# A helical minibinder on a spore coat protein U domain

The starting design is a 69-residue minibinder of three helices. Helix 2 lies against strands of the target, a Spore coat protein U/FanG domain-containing protein from Erythrobacteraceae, while helix 3 runs along the neighboring loops. All structures and binding effects described here are computed, not measured.

Target sequence: MDDQSTFGHNWNEMKPIFAFSAAITAITFCTPAEARQTEAVLHVSAVVEESCSVNANPLDFALNTTANASAHGQASIDLSCSGPTAFEIALDTGQNGARRMLDSASGQTLAYEIYSDAARKVRWGNASGVDTVAGAADAHGKATLTAYGATFANVERVAAGTYSDAVVVTVNF

Starting binder sequence: DEEEIEKYIKKLKKELKKLEKFLKEGNYSKAFKIKQKIRKDIKENFGDNPEAYFYALSLYREVFEKYLN

Predicted structure:
Amino acid sequence: MDDQSTFGHNWNEMKPIFAFSAAITAITFCTPAEARQTEAVLHVSAVVEESCSVNANPLDFALNTTANASAHGQASIDLSCSGPTAFEIALDTGQNGARRMLDSASGQTLAYEIYSDAARKVRWGNASGVDTVAGAADAHGKATLTAYGATFANVERVAAGTYSDAVVVTVNF
Amino acid sequence: DEEEIEKYIKKLKKELKKLEKFLKEGNYSKAFKIKQKIRKDIKENFGDNPEAYFYALSLYREVFEKYLN
């Protein structure tokens, strides 16, 4: 079937000259209008849950046998989260029945405590909303807290030995 | 129910304003407490509607971005 049916009616009589010129132009128009397609949008999404990790540096006390005074120590607790968030940190009572360091060789213990302030007035514990420590991680998901430790001044005689404990650090986020 | 979801979003926005206020004030104890409530409410109120759930989470995350900007 002749494609002339798609052209204007005046084409047949006067357009041989214009048909020559239109043949050059027709190369540019020929074919894209016949493509048929349909489109939709696929929405893609994901939920990335908040996450935090914690690293607690050692809390060490320097004791001497000539003093019955409280020894002090401190340790950093470093938090790394996936982004800025609010958190709460709990410290348990240790592995030796309350906050006590144990010398495994003698079975003797040395009492200590952990505080959230440098003046060592606010005990750091594990009762949520009571003696836990709250904070916020920065734009990079980072926070650093300091645990302040003290031994009790009324410990008069402590046998020589190696005294230790392990406190579980729990981060709620 | 779309009307119920709109009510939950209005409640969420009020709680998020409180969270932002506590973060800006440095009241991290109250900020953490309301954050935990907000996360629970988002899961409970929007968990069965993916579009509303993602929208609620985006509003929640925006608060922490505002706090740091």

On helix 2, Tyr28 covers target residues Ala134 to Ala136, and Phe32 rests on the target's Ala86, Phe87, Glu88 and Asn172. Binder residues Lys35 and Arg39 form salt bridges with target Glu50. From helix 3, Tyr53 and Leu57 meet target Val47, Tyr60 hydrogen-bonds to target Glu50, and Phe64 lies over target Pro84 and Thr85. Each variant is made from, and compared with, the parent sequence, meaning the best design up to that point.

## Helix 2 and the target's strands

K35V, in helix 2, is predicted to destabilize the complex. Besides pairing with target Glu50, lysine hydrogen-bonds to target Thr85 and the Ala86 backbone. Valine keeps only nonpolar contact with Ala86, the binder shifts, and its Tyr60 leaves Glu50. The site appears to need lysine's reach and charged tip.

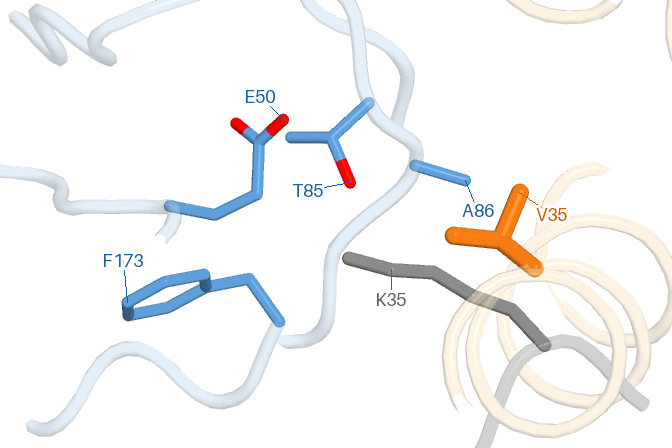
K35V beside target Glu50, Thr85, Ala86 and Phe173, with the old side chain in gray, the new one in orange and target residues in blue. Each close-up shows one of several predicted models, with close polar atoms joined by dashes; the text counts only contacts that most of the models share.

Y28V gives a poorer predicted binder. The tyrosine spans target Ala134, Gly135 and Ala136, whereas valine falls short of Ala136. Such small residues leave a flat surface, which a ring probably covers better than a short, branched side chain.

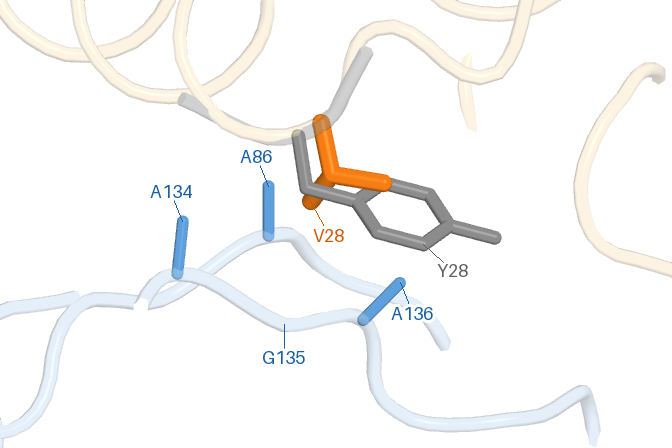
Y28V with target Ala86, Ala134, Gly135 and Ala136.

With F32N, the design is far less likely to bind, by the model. Phenylalanine sits against target Ala86, Phe87, Glu88 and Asn172, but with asparagine the binder cannot be placed reliably at all. A small polar amide is presumably a poor substitute for a broad hydrophobic anchor.

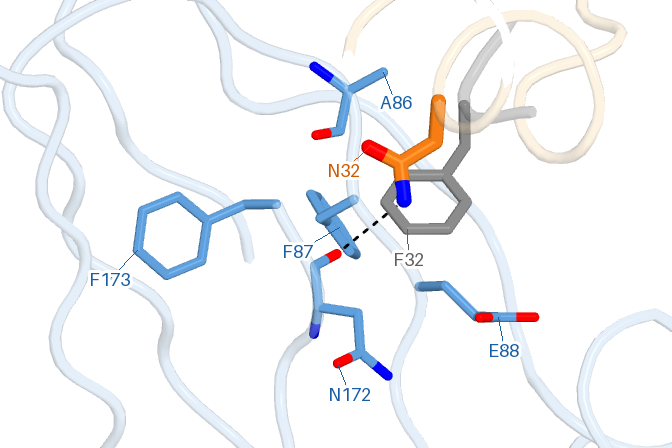
F32N with target Ala86, Phe87, Glu88, Asn172 and Phe173.

## In and around helix 2

The modelled interface improves with L23V, in helix 1, and this mutation is carried forward. Leucine only grazes target Ala86, and valine makes no lasting target contact. Elsewhere, binder Phe32 gains target Phe173, and binder Leu68 gains target Thr85 and Ala136. The effect seems indirect, with the smaller residue perhaps letting the helices settle differently.

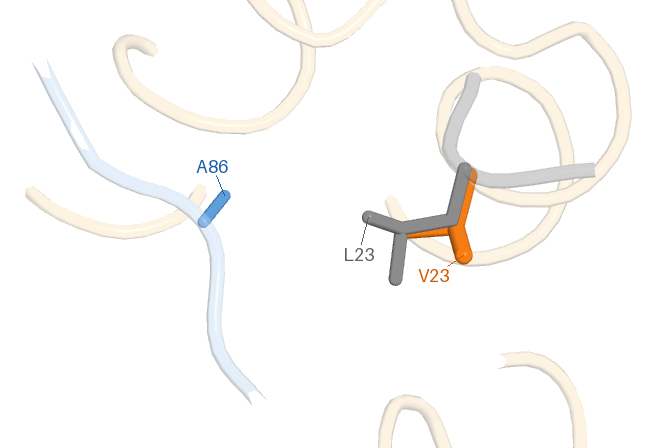
L23V near target Ala86.

S29K, in helix 2, is predicted to be harmless but no help, so Ser29 stays. Serine brushes target Ala134, while lysine reaches target Gly129 and hydrogen-bonds to its backbone. At the rim of an interface, such a bond may merely replace one with water.

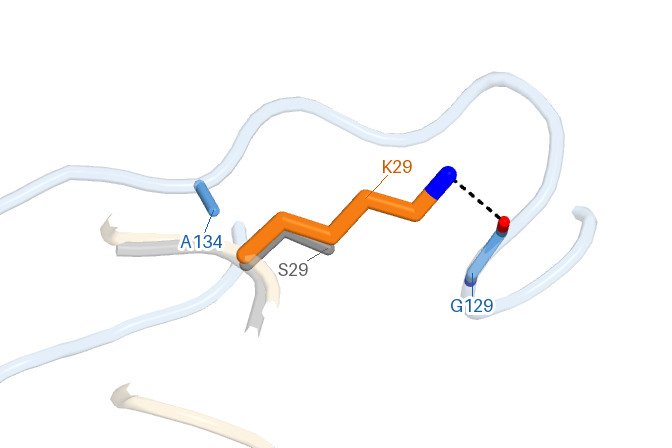
S29K with target Gly129 and Ala134.

R39K+F54A is predicted to stabilize the complex, and both mutations enter the parent sequence. On helix 2, Lys39 preserves arginine's salt bridge to target Glu50 and its hydrogen bond to the target Phe173 backbone. On helix 3, position 54 exchanges a glancing contact with target Ala46 for one with Val47. Binder Phe32 also loses Phe173. These contacts do not explain the gain, and neither mutation can be credited alone.

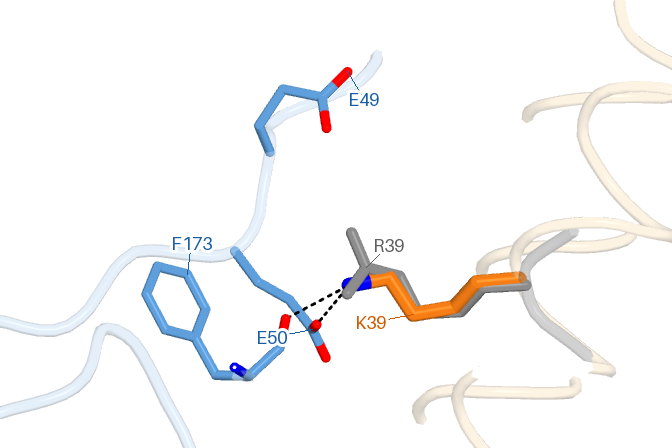
R39K with target Glu49, Glu50 and Phe173.

## The Pro84 to Ala86 stretch of the target and its surroundings

D1S+F64P makes a much poorer predicted binder. The binder's first residue has no persistent target contact in either form. In helix 3, Phe64 now covers target Pro84, Thr85 and Ala86, of which proline retains only Pro84. Binder Phe32 and Lys35 lose their packing against Ala86, and Lys39 loses its salt bridge. Proline is the likelier cause, since it removes the aromatic ring and tends to distort helices.

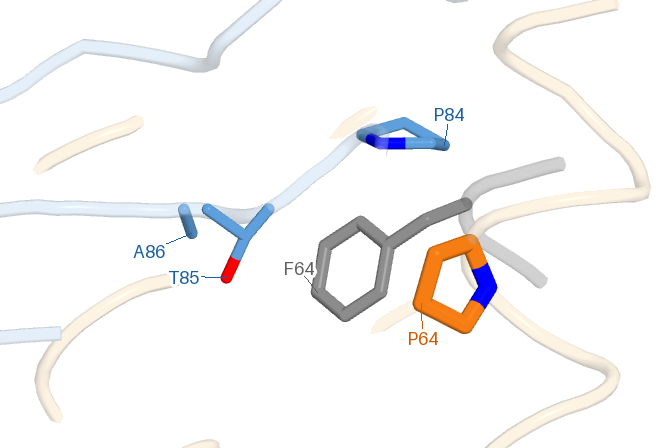
F64P with target Pro84, Thr85 and Ala86.

K35I is predicted to be very harmful. Isoleucine still touches target Ala86 but cannot make lysine's polar bonds to target Glu50, Thr85 and the Ala86 backbone. Binder Tyr60 again parts from Glu50. As with valine, hydrocarbon surface seems unable to compensate for the missing amino group.

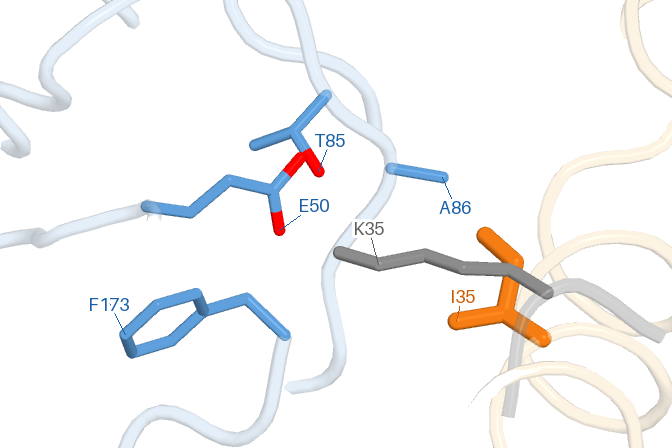
K35I with target Glu50, Thr85, Ala86 and Phe173.

With Q36R+N69L, the modelled interface deteriorates. In helix 2, arginine gives up glutamine's faint contact with target Phe173, which binder Phe32 picks up. At the binder's C-terminus, leucine skims target Asp138 and Ala139 just as asparagine does. Changes this small offer no clear explanation.

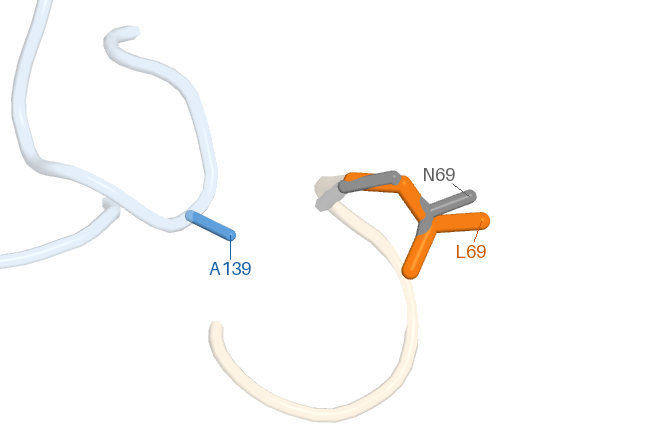
N69L near target Ala139.

## Helix 3 and the target's Glu50 loop

Y8R+E51L leaves predicted binding about the same and is not retained. Position 8, in helix 1, does not engage the target with either residue. In helix 3, leucine keeps glutamate's contact with target His43 but lacks its hydrogen bond, suggesting that this bond is dispensable.

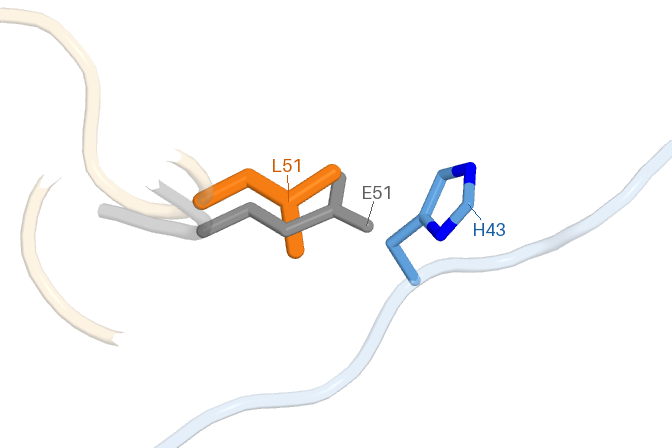
E51L beside target His43.

L57Y, in helix 3, yields a better predicted binder and joins the parent sequence. Leucine contacts only target Val47. Tyrosine keeps that contact, extends along target Glu49 and hydrogen-bonds to the Glu50 backbone. Nearby, binder Tyr53 gains a hydrogen bond to Glu49, and binder Arg61 leaves the target Val48 backbone for a salt bridge with Glu50 and a bond to the target Pro84 backbone. A ring tipped with a hydroxyl seems well suited to this partly nonpolar, partly acidic loop.

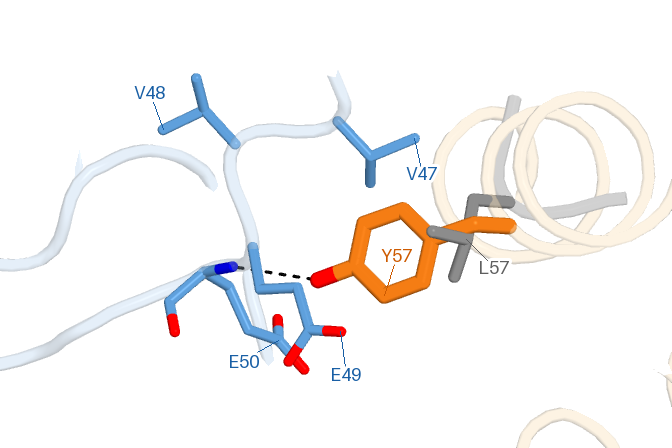
L57Y with target Val47, Val48, Glu49 and Glu50.

The K33G+Y60S variant is about as likely to bind as the parent sequence, by the model, and is set aside. Glycine in helix 2 drops a marginal contact with target Gly129. Serine in helix 3 loses tyrosine's packing and hydrogen bond with target Glu50, and the salt bridge from binder Lys39 also disappears. Binder Lys35 and Arg61 may now give Glu50 partners enough.

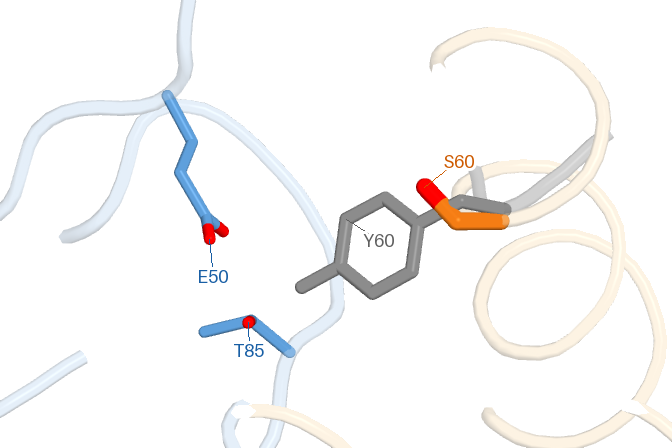
Y60S with target Glu50 and Thr85.

## Where helices 2 and 3 meet over target Ala86

F32L+A54V is predicted to be harmful. Binder Leu32 keeps target Phe87, Glu88 and Asn172 but trades Ala86 for Phe173, while binder Val54 settles against target Ser45 and Val47. Loss of the ring at position 32 would fit the F32N result, although the added bulk at position 54 could also contribute.

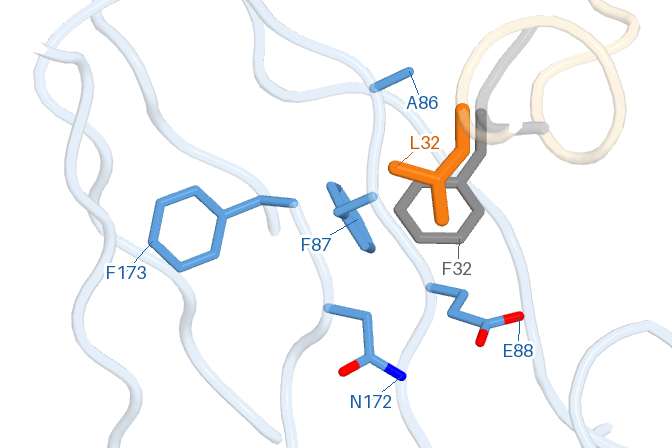
F32L with target Ala86, Phe87, Glu88, Asn172 and Phe173.

F64A is predicted to destabilize the complex. Where phenylalanine covers target Pro84 through Ala86, alanine scarcely reaches Pro84, and binder Lys35 loses its bond to target Thr85. Because alanine suits helices, the ring itself appears to matter. The larger penalty of D1S+F64P may reflect additional backbone strain.

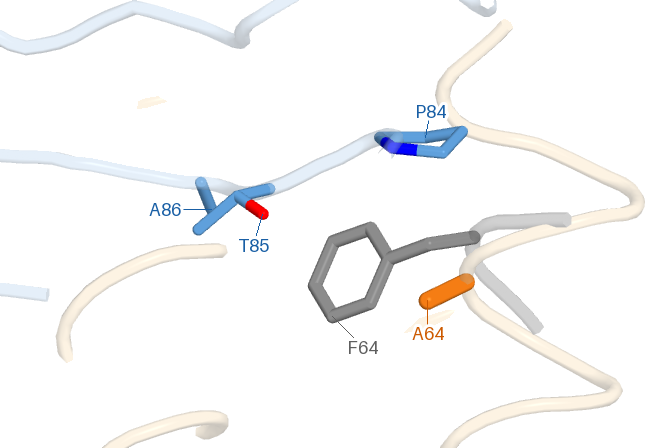
F64A with target Pro84, Thr85 and Ala86.

E65F, in helix 3, is predicted to be neutral, and Glu65 remains. Both side chains lie against target Pro84, and the other contacts are unchanged. The ring apparently offers the proline little beyond what glutamate's methylene groups provide.

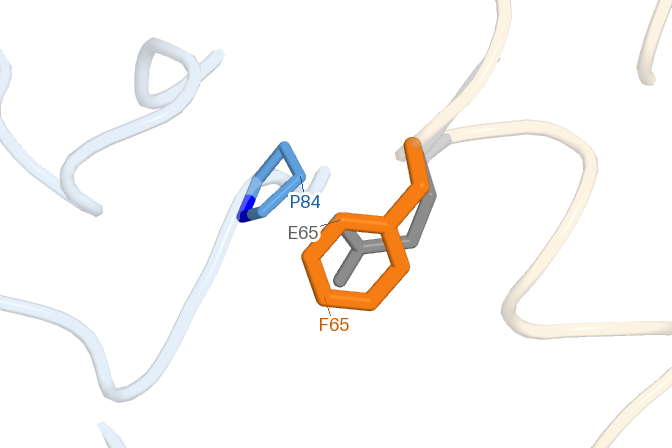
E65F beside target Pro84.

The modelled interface deteriorates sharply with A31W, in helix 2. Alanine makes only slight contact with target Ala86, whereas tryptophan presses on both Ala86 and Ala136. Added contact does not account for the loss, but the large indole may crowd a place where the proteins approach closely.

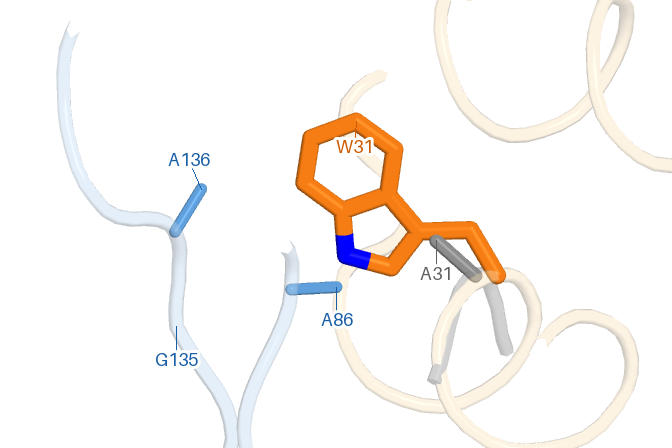
A31W with target Ala86, Gly135 and Ala136.

K35F makes the design far less likely to bind, by the model. The ring touches target Ala86 but forfeits the salt bridge to target Glu50 and the hydrogen bonds to Thr85 and Ala86. Binder Tyr57 also loses its bond to the Glu50 backbone. Valine, isoleucine and phenylalanine differ in size, so their shared lack of a charged donor is the probable cause.

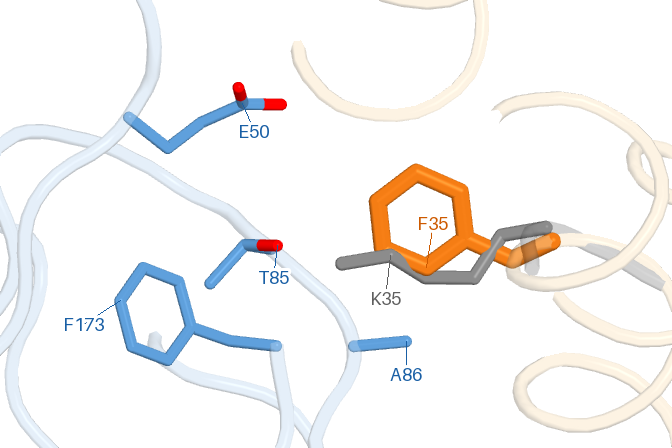
K35F with target Glu50, Thr85, Ala86 and Phe173.

## The interface as a whole

The best design of the series carries L23V+R39K+F54A+L57Y. It is a far better predicted binder than the starting design, and its interface is modelled with confidence.

Final binder sequence: DEEEIEKYIKKLKKELKKLEKFVKEGNYSKAFKIKQKIKKDIKENFGDNPEAYAYAYSLYREVFEKYLN

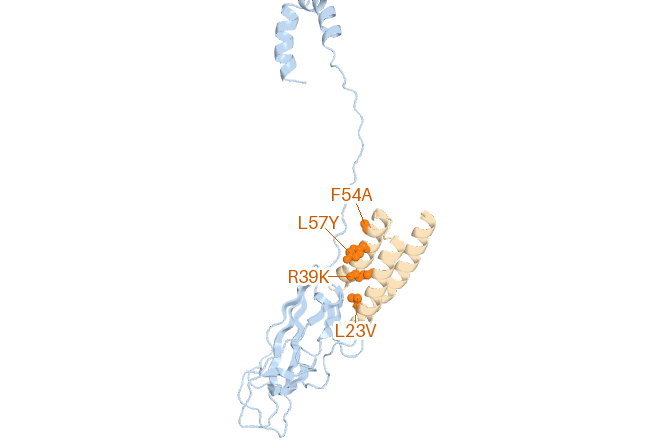
The final complex, with the target in pale blue, the binder in pale orange and side chains that differ from the start as orange spheres.

The predictions favor a binder that surrounds a charged center with aromatic rings. The center is lysine at binder position 35, linking target Glu50, Thr85 and Ala86, with Lys39 and Arg61 supplying further positive charge. Around it, binder Tyr28 covers the target's Ala134 to Ala136 strand, Phe32 the patch around target Phe87, and Phe64 the stretch beginning at target Pro84. Tyrosine at binder position 57 offers the Glu50 loop both packing and a hydrogen bond. Valine is preferred to leucine at binder position 23, and Lys39 and Ala54 are favored as a pair.

Binder positions 29, 51 and 65 appear tolerant of the substitutions tried, as does 60 with Tyr57 present. The predictions argue against a hydrophobic residue at 35, a bulky one at 31, and the loss of a ring at 28, 32 or 64, especially to asparagine at 32 or, probably, to proline at 64.